Designing a minibinder against a Chloroflexota (p)ppGpp synthetase/hydrolase

The target is the bifunctional (p)ppGpp synthetase/guanosine-3',5'-bis(diphosphate) 3'-pyrophosphohydrolase of a Chloroflexota bacterium, possibly just one domain of it.

Target sequence: MSPHPLIDSALAFAARAHDGQVRKSTDVPYIVHPVGVMMVLIECGETDSELLAAALLHDTVEDTGVTLAELRERFGTRIAFIVEGCSEPNKNDTWEHRKQHTVAHLRTAPRDVALVSAADKLHNVRSMAADYSAMGERVWSRFKRGKPEIAWYYRSVTESLKASELREHEVVKKLDEAVKGLFAPAGKPAEKK

Starting binder sequence: SELSFEQLMAKLEKAVKEGLKTGNKYEVIDLADITINHLMERASPESKEKIRAQAEEYIKVVESLKELFPDYDWSKELWQLRKLVKKLQ

In silico complex, binder last:
């Protein structure tokens, strides 16, 4: 018997939705990222099963054929609401406009949306930091935009979260530290051309 | 206002010509993502056959983009399109 039937259901659903997906430029199954986001929330003291389930599901609408209606039917209104808040609303816009929208949104997002989003960014920054340790500046070739644009985005999201009700939350403190460590301005290595 | 699939294809064609001329791939990549999202948002039981056919056509376009702009990893775009086609079969 599983002690967390909601978590088990959400993980199984997310794993099926992401089947065949890998993390960018790797052979690592994509499901590792949603699990990592849930684990960041646990690390930072969050134990609410619906919040953790939403973390597992947070990319299903954005990155798969799953609909919000499906999530609402299977997992209820609160989980669907959190996932909707984590999904970009207008995929017809440029990268810059979509990221500017996210930066603005996170200043005033509902607590649960901001928590999952902060954990998402922290997991991504930690992954980038690990990849940077292994491959140096070559890590930036994996992204549509280069290092300066990625740094702008992560710094800006972090500043939005620091201006929000989560400013004292452990996830935001850890995110701020990780972003500063990865994108430190002093002693920047020369970029490979 | 939202663009149709045909309008997105026209914008993509123009962006490819300019991108090859200038070396700037980012408009091409953005339009590819926008077009895939357009197809996903409009997939429904009522539009199933049309959207599947457009997605199959677009897979061929993305394979061409992969050859033209090989320094971008197109794997996620191809996976999304192939999954959409399979869902609509």
């Amino acid at each position: 018997m599983s002690p967390h039937p909601l978590i088990d259901s959400a993980l199984a659903f997310a794993a099926r939705a992401h089947d065949g997906q890998v993390r960018k430029s790797t052979d690592v199954p994509y499901i590792v990222h949603p699990v990592g986001v849930m684990m960041v929330l646990i690390e930072c003291g969050e134990t609410d099963s619906e919040l953790l389930a939403a973390a597992l599901l947070h990319d299903t609408v954005e990155d798969t054929g799953v609909t919000l209606a499906e999530l609402r039917e299977r997992f209820g209104t609160r989980i669907a609401f959190i996932v909707e808040g984590c999904s970009e609303p207008n995929k017809n816009d440029t990268w810059e406009h979509r990221k500017q929208h996210t930066v603005a949104h996170l200043r005033t997002a509902p607590r649960d949306v901001a928590l999952v989003s902060a954990a998402d960014k922290l997991h991504n920054v930690r992954s980038m930091a690990a990849d940077y340790s292994a491959m140096g500046e070559r890590v930036w070739s994996r992204f549509k935009r280069g290092k300066p644009e990625i740094a702008w985005y992560y710094r800006s999201v972090t500043e939005s979260l620091k201006a929000s009700e989560l400013r004292e939350h452990e996830v935001v403190k850890k995110l701020d530290e990780a972003v500063k460590g990865l994108f430190a301005p002093a002693g920047k290595p020369a970029e490979k051309k | 206002s939202e663009l149709s699939f045909e309008q997105l294809m026209a914008k993509l064609e123009k962006a490819v010509k300019e991108g090859l001329k200038t070396g700037n791939k980012y408009e091409v990549i953005d339009l590819a993502d926008i077009t895939i999202n357009h197809l996903m948002e409009r997939a429904s039981p009522e539009s199933k056959e049309k959207i599947r056919a457009q997605a199959e056509e677009y897979i061929k376009v993305v394979e061409s983009l992969k050859e033209l702009f090989p320094d971008y990893d197109w794997s996620k775009e191809l996976w999304q399109l192939r999954k959409l086609v399979k869902k609509l079969q």

All structures here are predicted, and every outcome is computed from them rather than measured.

1. Q: What does Tyr26Lys do in the binder's second helix? A: The modelled interaction gets weaker. Tyr26 rests against the target's Lys144 and Arg145, whereas the variant cannot be placed reliably. Trading a broad ring for a positive charge beside two positive residues probably costs packing and adds repulsion. The starting design remains the incumbent.

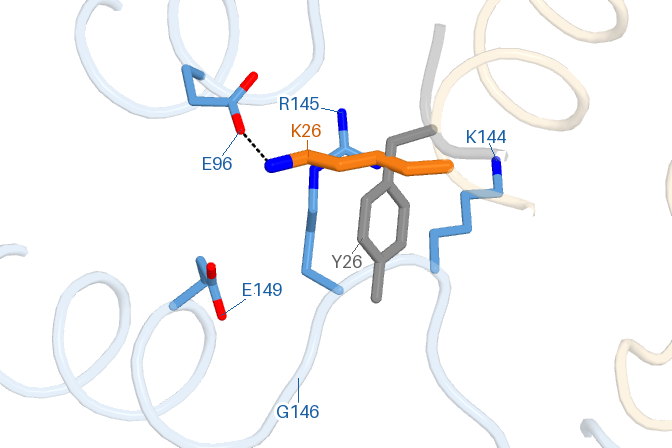
Tyr26Lys near the target's Lys144 and Arg145, with the old side chain gray, the new one orange and target residues blue. Dashes in these pictures mark polar contacts in a single prediction; the description keeps to bonds found in a majority of the models.

2. Q: How does Asp30His + Asp33Thr, in the same helix, fare? A: The modelled interface deteriorates, so the pair is dropped. Asp30 forms a salt bridge with the target's Arg145, despite lying near its negative Glu96, and Asp33 forms one with its Lys144. The variant has no dependable pose. Losing both acids plausibly explains this, though their shares cannot be separated.

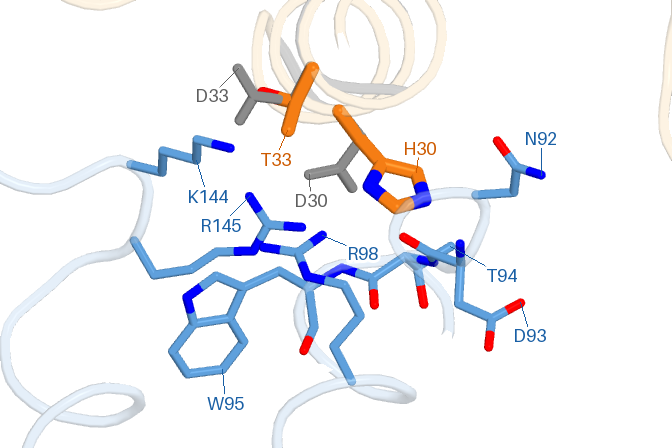
Asp30His + Asp33Thr overlaid on the incumbent's pose, with the target's Trp95, Lys144 and Arg145.

3. Q: What comes of Tyr26Asp + Gln80Arg? A: The modelled interaction weakens, and neither change is kept. Tyr26 gives up its ring, while Gln80, in the fourth helix, only grazes the target's Glu62 and Asp63 in the incumbent. Both new charges look complementary to the nearby target residues, yet the binder's placement becomes uncertain. Charge matching may not make up for lost shape.

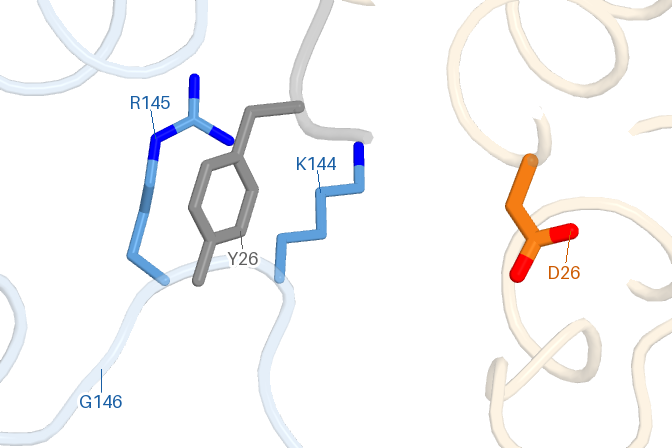
Tyr26Asp overlaid on the incumbent's pose, beside the target's Lys144, Arg145 and Gly146.

4. Q: What about Glu77Gln, in the fourth helix? A: The modelled interface improves greatly, and this variant becomes the incumbent. Glu77 just brushes the target's Lys144, and Gln77 makes no lasting contact, so the site itself does not explain the gain. Elsewhere, the binder's Asp30 and Gln80 gain hydrogen bonds to the backbone of the target's Trp95 and Asp63, respectively, and the binder's Tyr72 meets the target's Arg142. Removing the charge may let the binder settle differently.

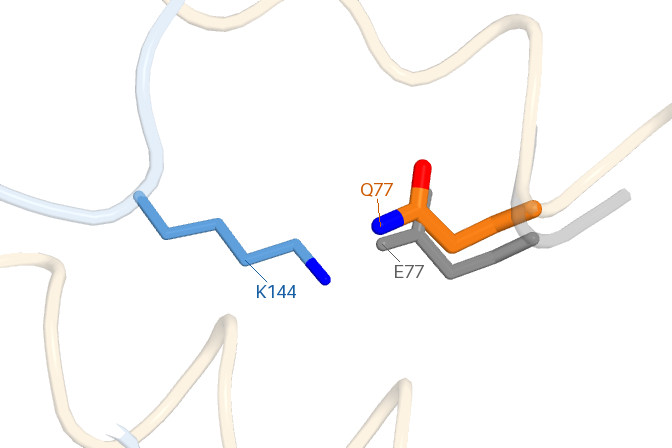
Glu77Gln with the target's Lys144.

5. Q: Where does Glu2Lys + Asp73Leu lead? A: To a weaker modelled interaction, so the incumbent stays. Position 2 has no regular target contact either way. Asp73, in a binder loop, hydrogen-bonds to the backbone of the target's Ser25, while Leu73 lies against its Lys24, Ser25 and Arg142. Greasy contact may be a poor substitute for that bond in such polar surroundings, though Lys2 could also contribute.

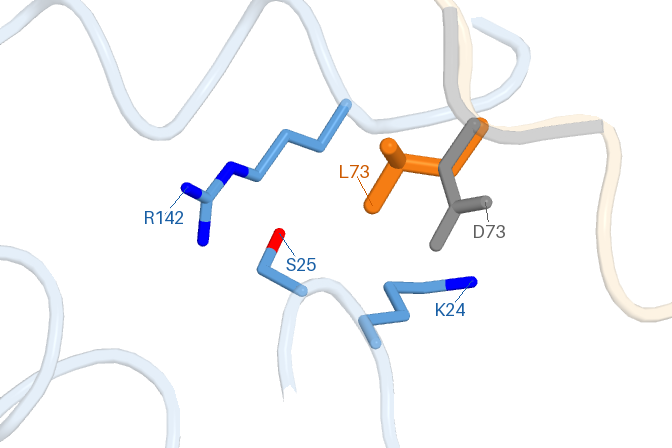
Asp73Leu among the target's Lys24, Ser25 and Arg142.

6. Q: What is the effect of Asp33Asn + Lys83Gln? A: The modelled interface deteriorates sharply, and both are discarded. Asp33 pairs with the target's Lys144. Lys83, in the fourth helix, hydrogen-bonds to the backbone of the target's Ala17 and leans on its Thr64. With neutral amides at both sites, no trustworthy pose emerges. Asparagine cannot form the salt bridge and glutamine has less reach than lysine, so either could be responsible.

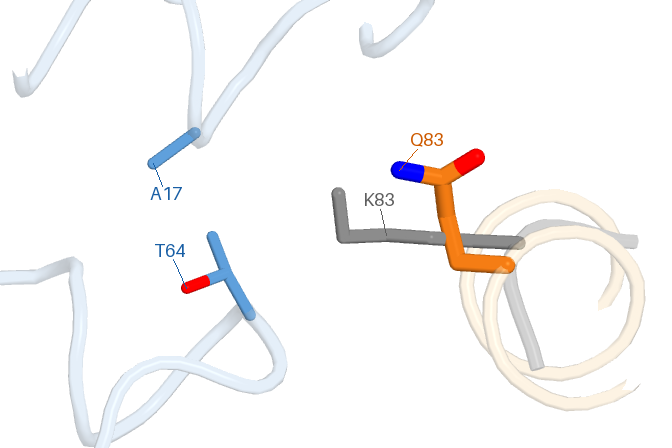
Lys83Gln with the target's Ala17 and Thr64.

7. Q: What happens with Tyr26Lys + Ile34Ala? A: The modelled interaction gets much weaker, leaving the incumbent in place. Tyr26 now hydrogen-bonds to the backbone of the target's Gly146 as well as covering its Lys144 and Arg145, and Ile34 sits against its Asn92. The variant's position is unresolved. Lys26 was already unfavorable alone, and the small alanine may remove further support.

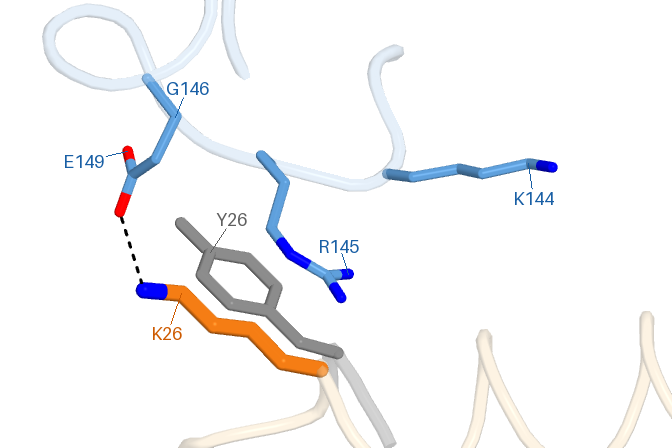
Tyr26Lys with the target's Lys144, Arg145, Gly146 and Glu149.

8. Q: And Tyr26Trp? A: The modelled interface is about as good as before, and tyrosine stays. Trp26 lies against the target's Arg145 and Glu149, giving up tyrosine's contact with Lys144 and its bond to Gly146. The larger ring seems to compensate, which suggests that this hydrogen bond is not essential.

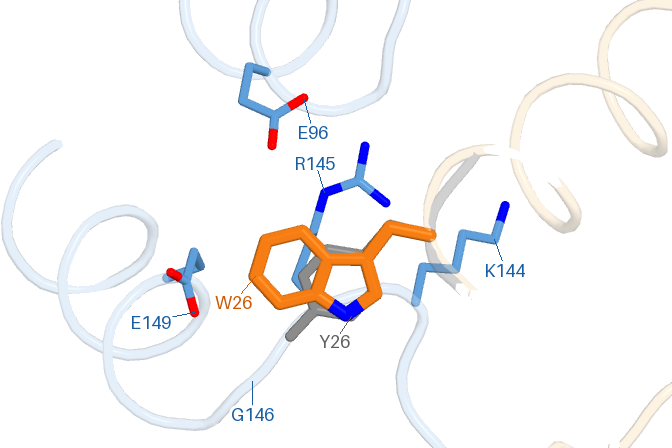
Tyr26Trp with the target's Lys144, Arg145, Gly146 and Glu149.

9. Q: What does Ile29Leu + His38Gln do to the second helix's contacts? A: The modelled interaction gets stronger, and both changes join Gln77 in the new incumbent. Leu29 touches the target's Lys144, as Ile29 did. Gln38 reaches the target's Asn92, where His38 had no consistent partner. The binder's Asp33 also gains close packing with that lysine. A snugger fit along the helix is plausible, but neither change can be credited alone.

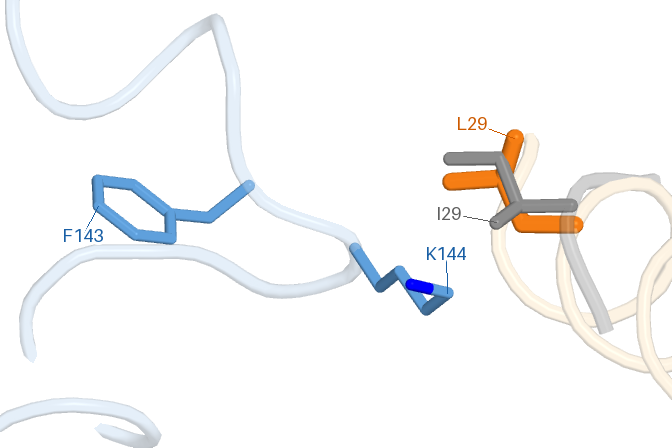
Ile29Leu beside the target's Phe143 and Lys144.

10. Q: What follows from Lys50Glu, in the third helix? A: The modelled interaction is essentially unchanged, and the change is not carried forward. Neither side chain keeps contact with the target, which is probably why reversing the charge matters so little.

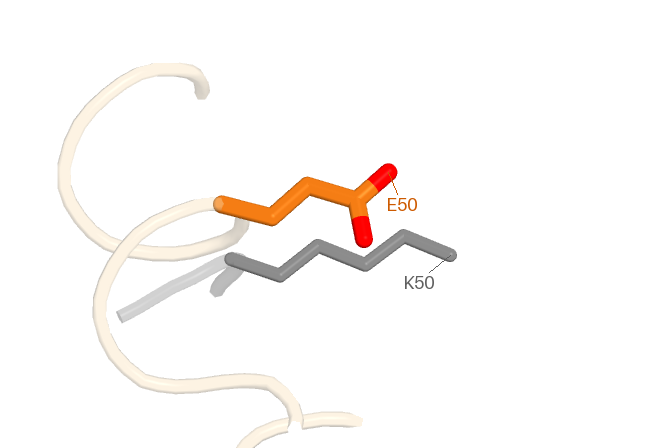
Lys50Glu, with no target residue close enough to be drawn.

11. Q: How does Tyr72Glu + Gln80Lys turn out? A: The modelled interface deteriorates badly, so the incumbent stands. Tyr72, in a binder loop, spreads across the target's Arg142, Phe143 and Lys144, whereas Glu72 only skims the last two. Lys80 touches the target's Asp63 but loses glutamine's bond to its backbone. The binder shifts, and its Lys83 leaves the target's Thr64. As in trial 3, seemingly complementary charges do not appear to replace a good fit.

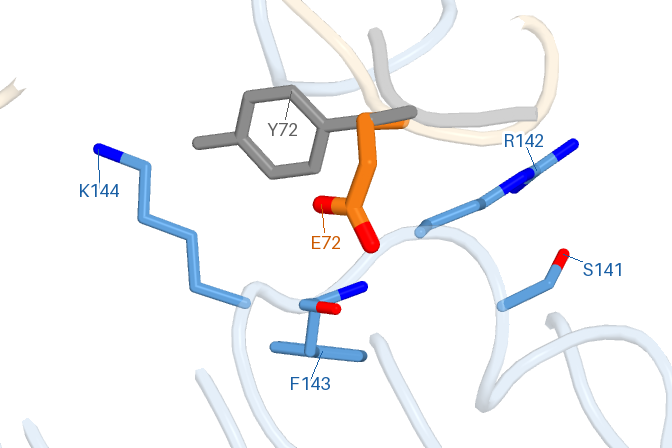
Tyr72Glu with the target's Arg142, Phe143 and Lys144.

12. Q: What results from Leu20Glu + Tyr26Asn? A: A far weaker modelled interaction, and neither is adopted. Asn26 hardly reaches the target's Lys144 and loses tyrosine's contacts with Arg145 and Gly146. The pose moves, undoing the packing of the binder's Asp33 and Lys83 against the target's Lys144 and Thr64, respectively. The missing ring is a likely cause. Position 20, in the first helix, makes no stable target contact, though a charge there could disturb the binder's fold.

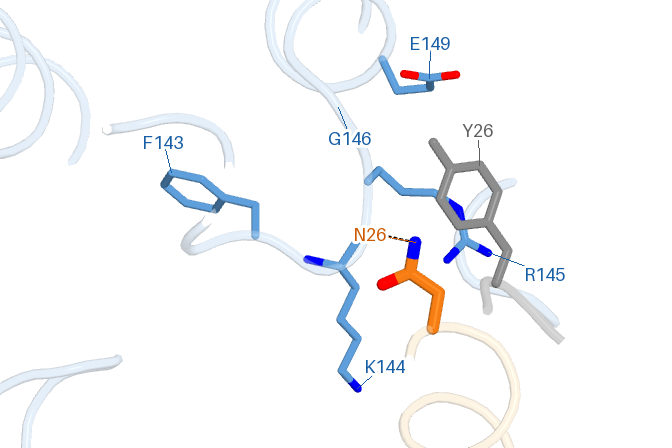
Tyr26Asn with the target's Lys144, Arg145 and Gly146.

13. Q: How about Tyr26Phe + Ile34Leu? A: The modelled interface deteriorates severely, and the pair is set aside. Phenylalanine lacks tyrosine's hydroxyl, and leucine moves the branch of a side chain that fits against the target's Asn92 and Asp93. No convincing pose is found. Since Trp26 manages without the bond to the target's Gly146, position 34 may be sensitive to shape, but these changes are not tested separately.

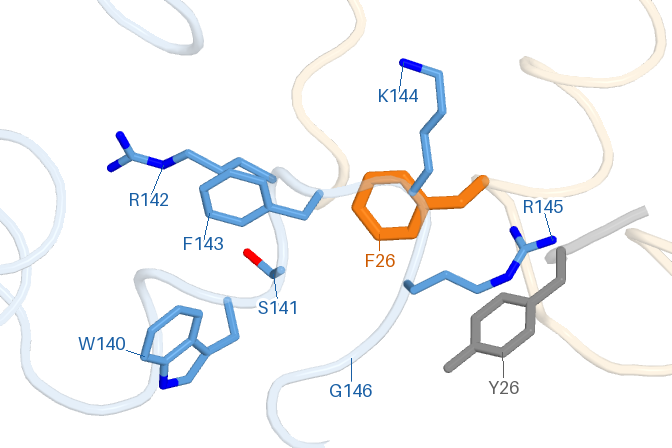
Tyr26Phe overlaid on the incumbent's pose, near the target's Lys144, Arg145 and Gly146.

14. Q: What does Ile59Val do in the third helix? A: The modelled interaction holds about level, and isoleucine is retained. Neither residue engages the target steadily, so trimming one carbon here seems to leave the interface undisturbed.

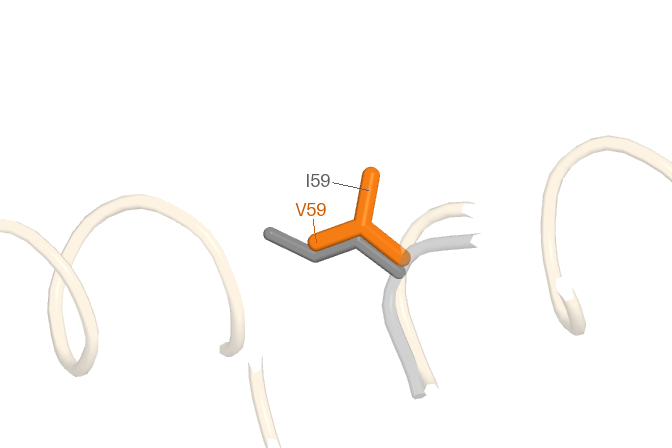
Ile59Val, with no target residue near enough to be shown.

15. Q: What is the outcome of Tyr26Gln + Tyr72Met? A: The modelled interaction gets much weaker, and the incumbent is kept. The two tyrosines together cover the target's stretch from Arg142 to Gly146, and without them the binder has no reliable placement. Flexible side chains probably cannot supply the same broad surfaces, although the loss cannot be assigned to either site.

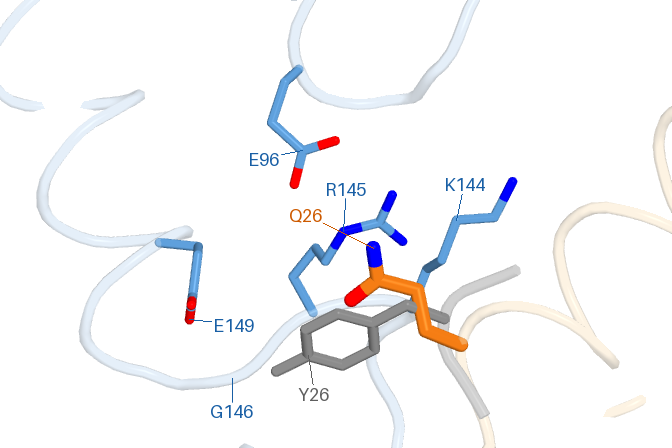
Tyr26Gln with the target's Lys144, Arg145 and Gly146.

The best design is the incumbent from trial 9, carrying Ile29Leu + His38Gln + Glu77Gln. Its interface is confidently predicted, and its modelled interaction is much stronger than the starting design's.

Final binder sequence: SELSFEQLMAKLEKAVKEGLKTGNKYEVLDLADITINQLMERASPESKEKIRAQAEEYIKVVESLKELFPDYDWSKQLWQLRKLVKKLQ

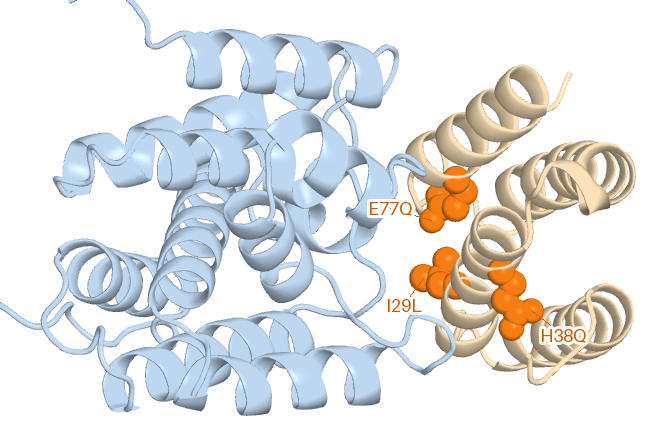
The final complex, with the target pale blue, the binder pale orange and side chains that differ from the start as orange spheres.

Against the target's positively charged stretch from Arg142 to Gly146, the predictions favor rings backed by acids. In the binder, that means tyrosine or tryptophan at 26, tyrosine at 72, and Asp30 and Asp33 for salt bridges, with Leu29 alongside. The binder's Ile34, Asn37 and Gln38 meet the target from Lys91 to Asp93, and neutral glutamine is preferred to glutamate at binder position 77.

On the other side of the site, the binder's Trp79 covers the target from His18 to Gln21, plus Thr64, and the binder's Lys76 pairs with the target's Asp63, though neither is varied here. The binder's Asp73, Gln80 and Lys83 supply hydrogen bonds to the target backbone.

Judging mostly from paired changes, the predictions favor keeping those polar groups and Ile34, and avoiding both neutralizing the two acids and swapping the rings for charged or flexible side chains. The changes tried at binder positions 50 and 59 make little predicted difference.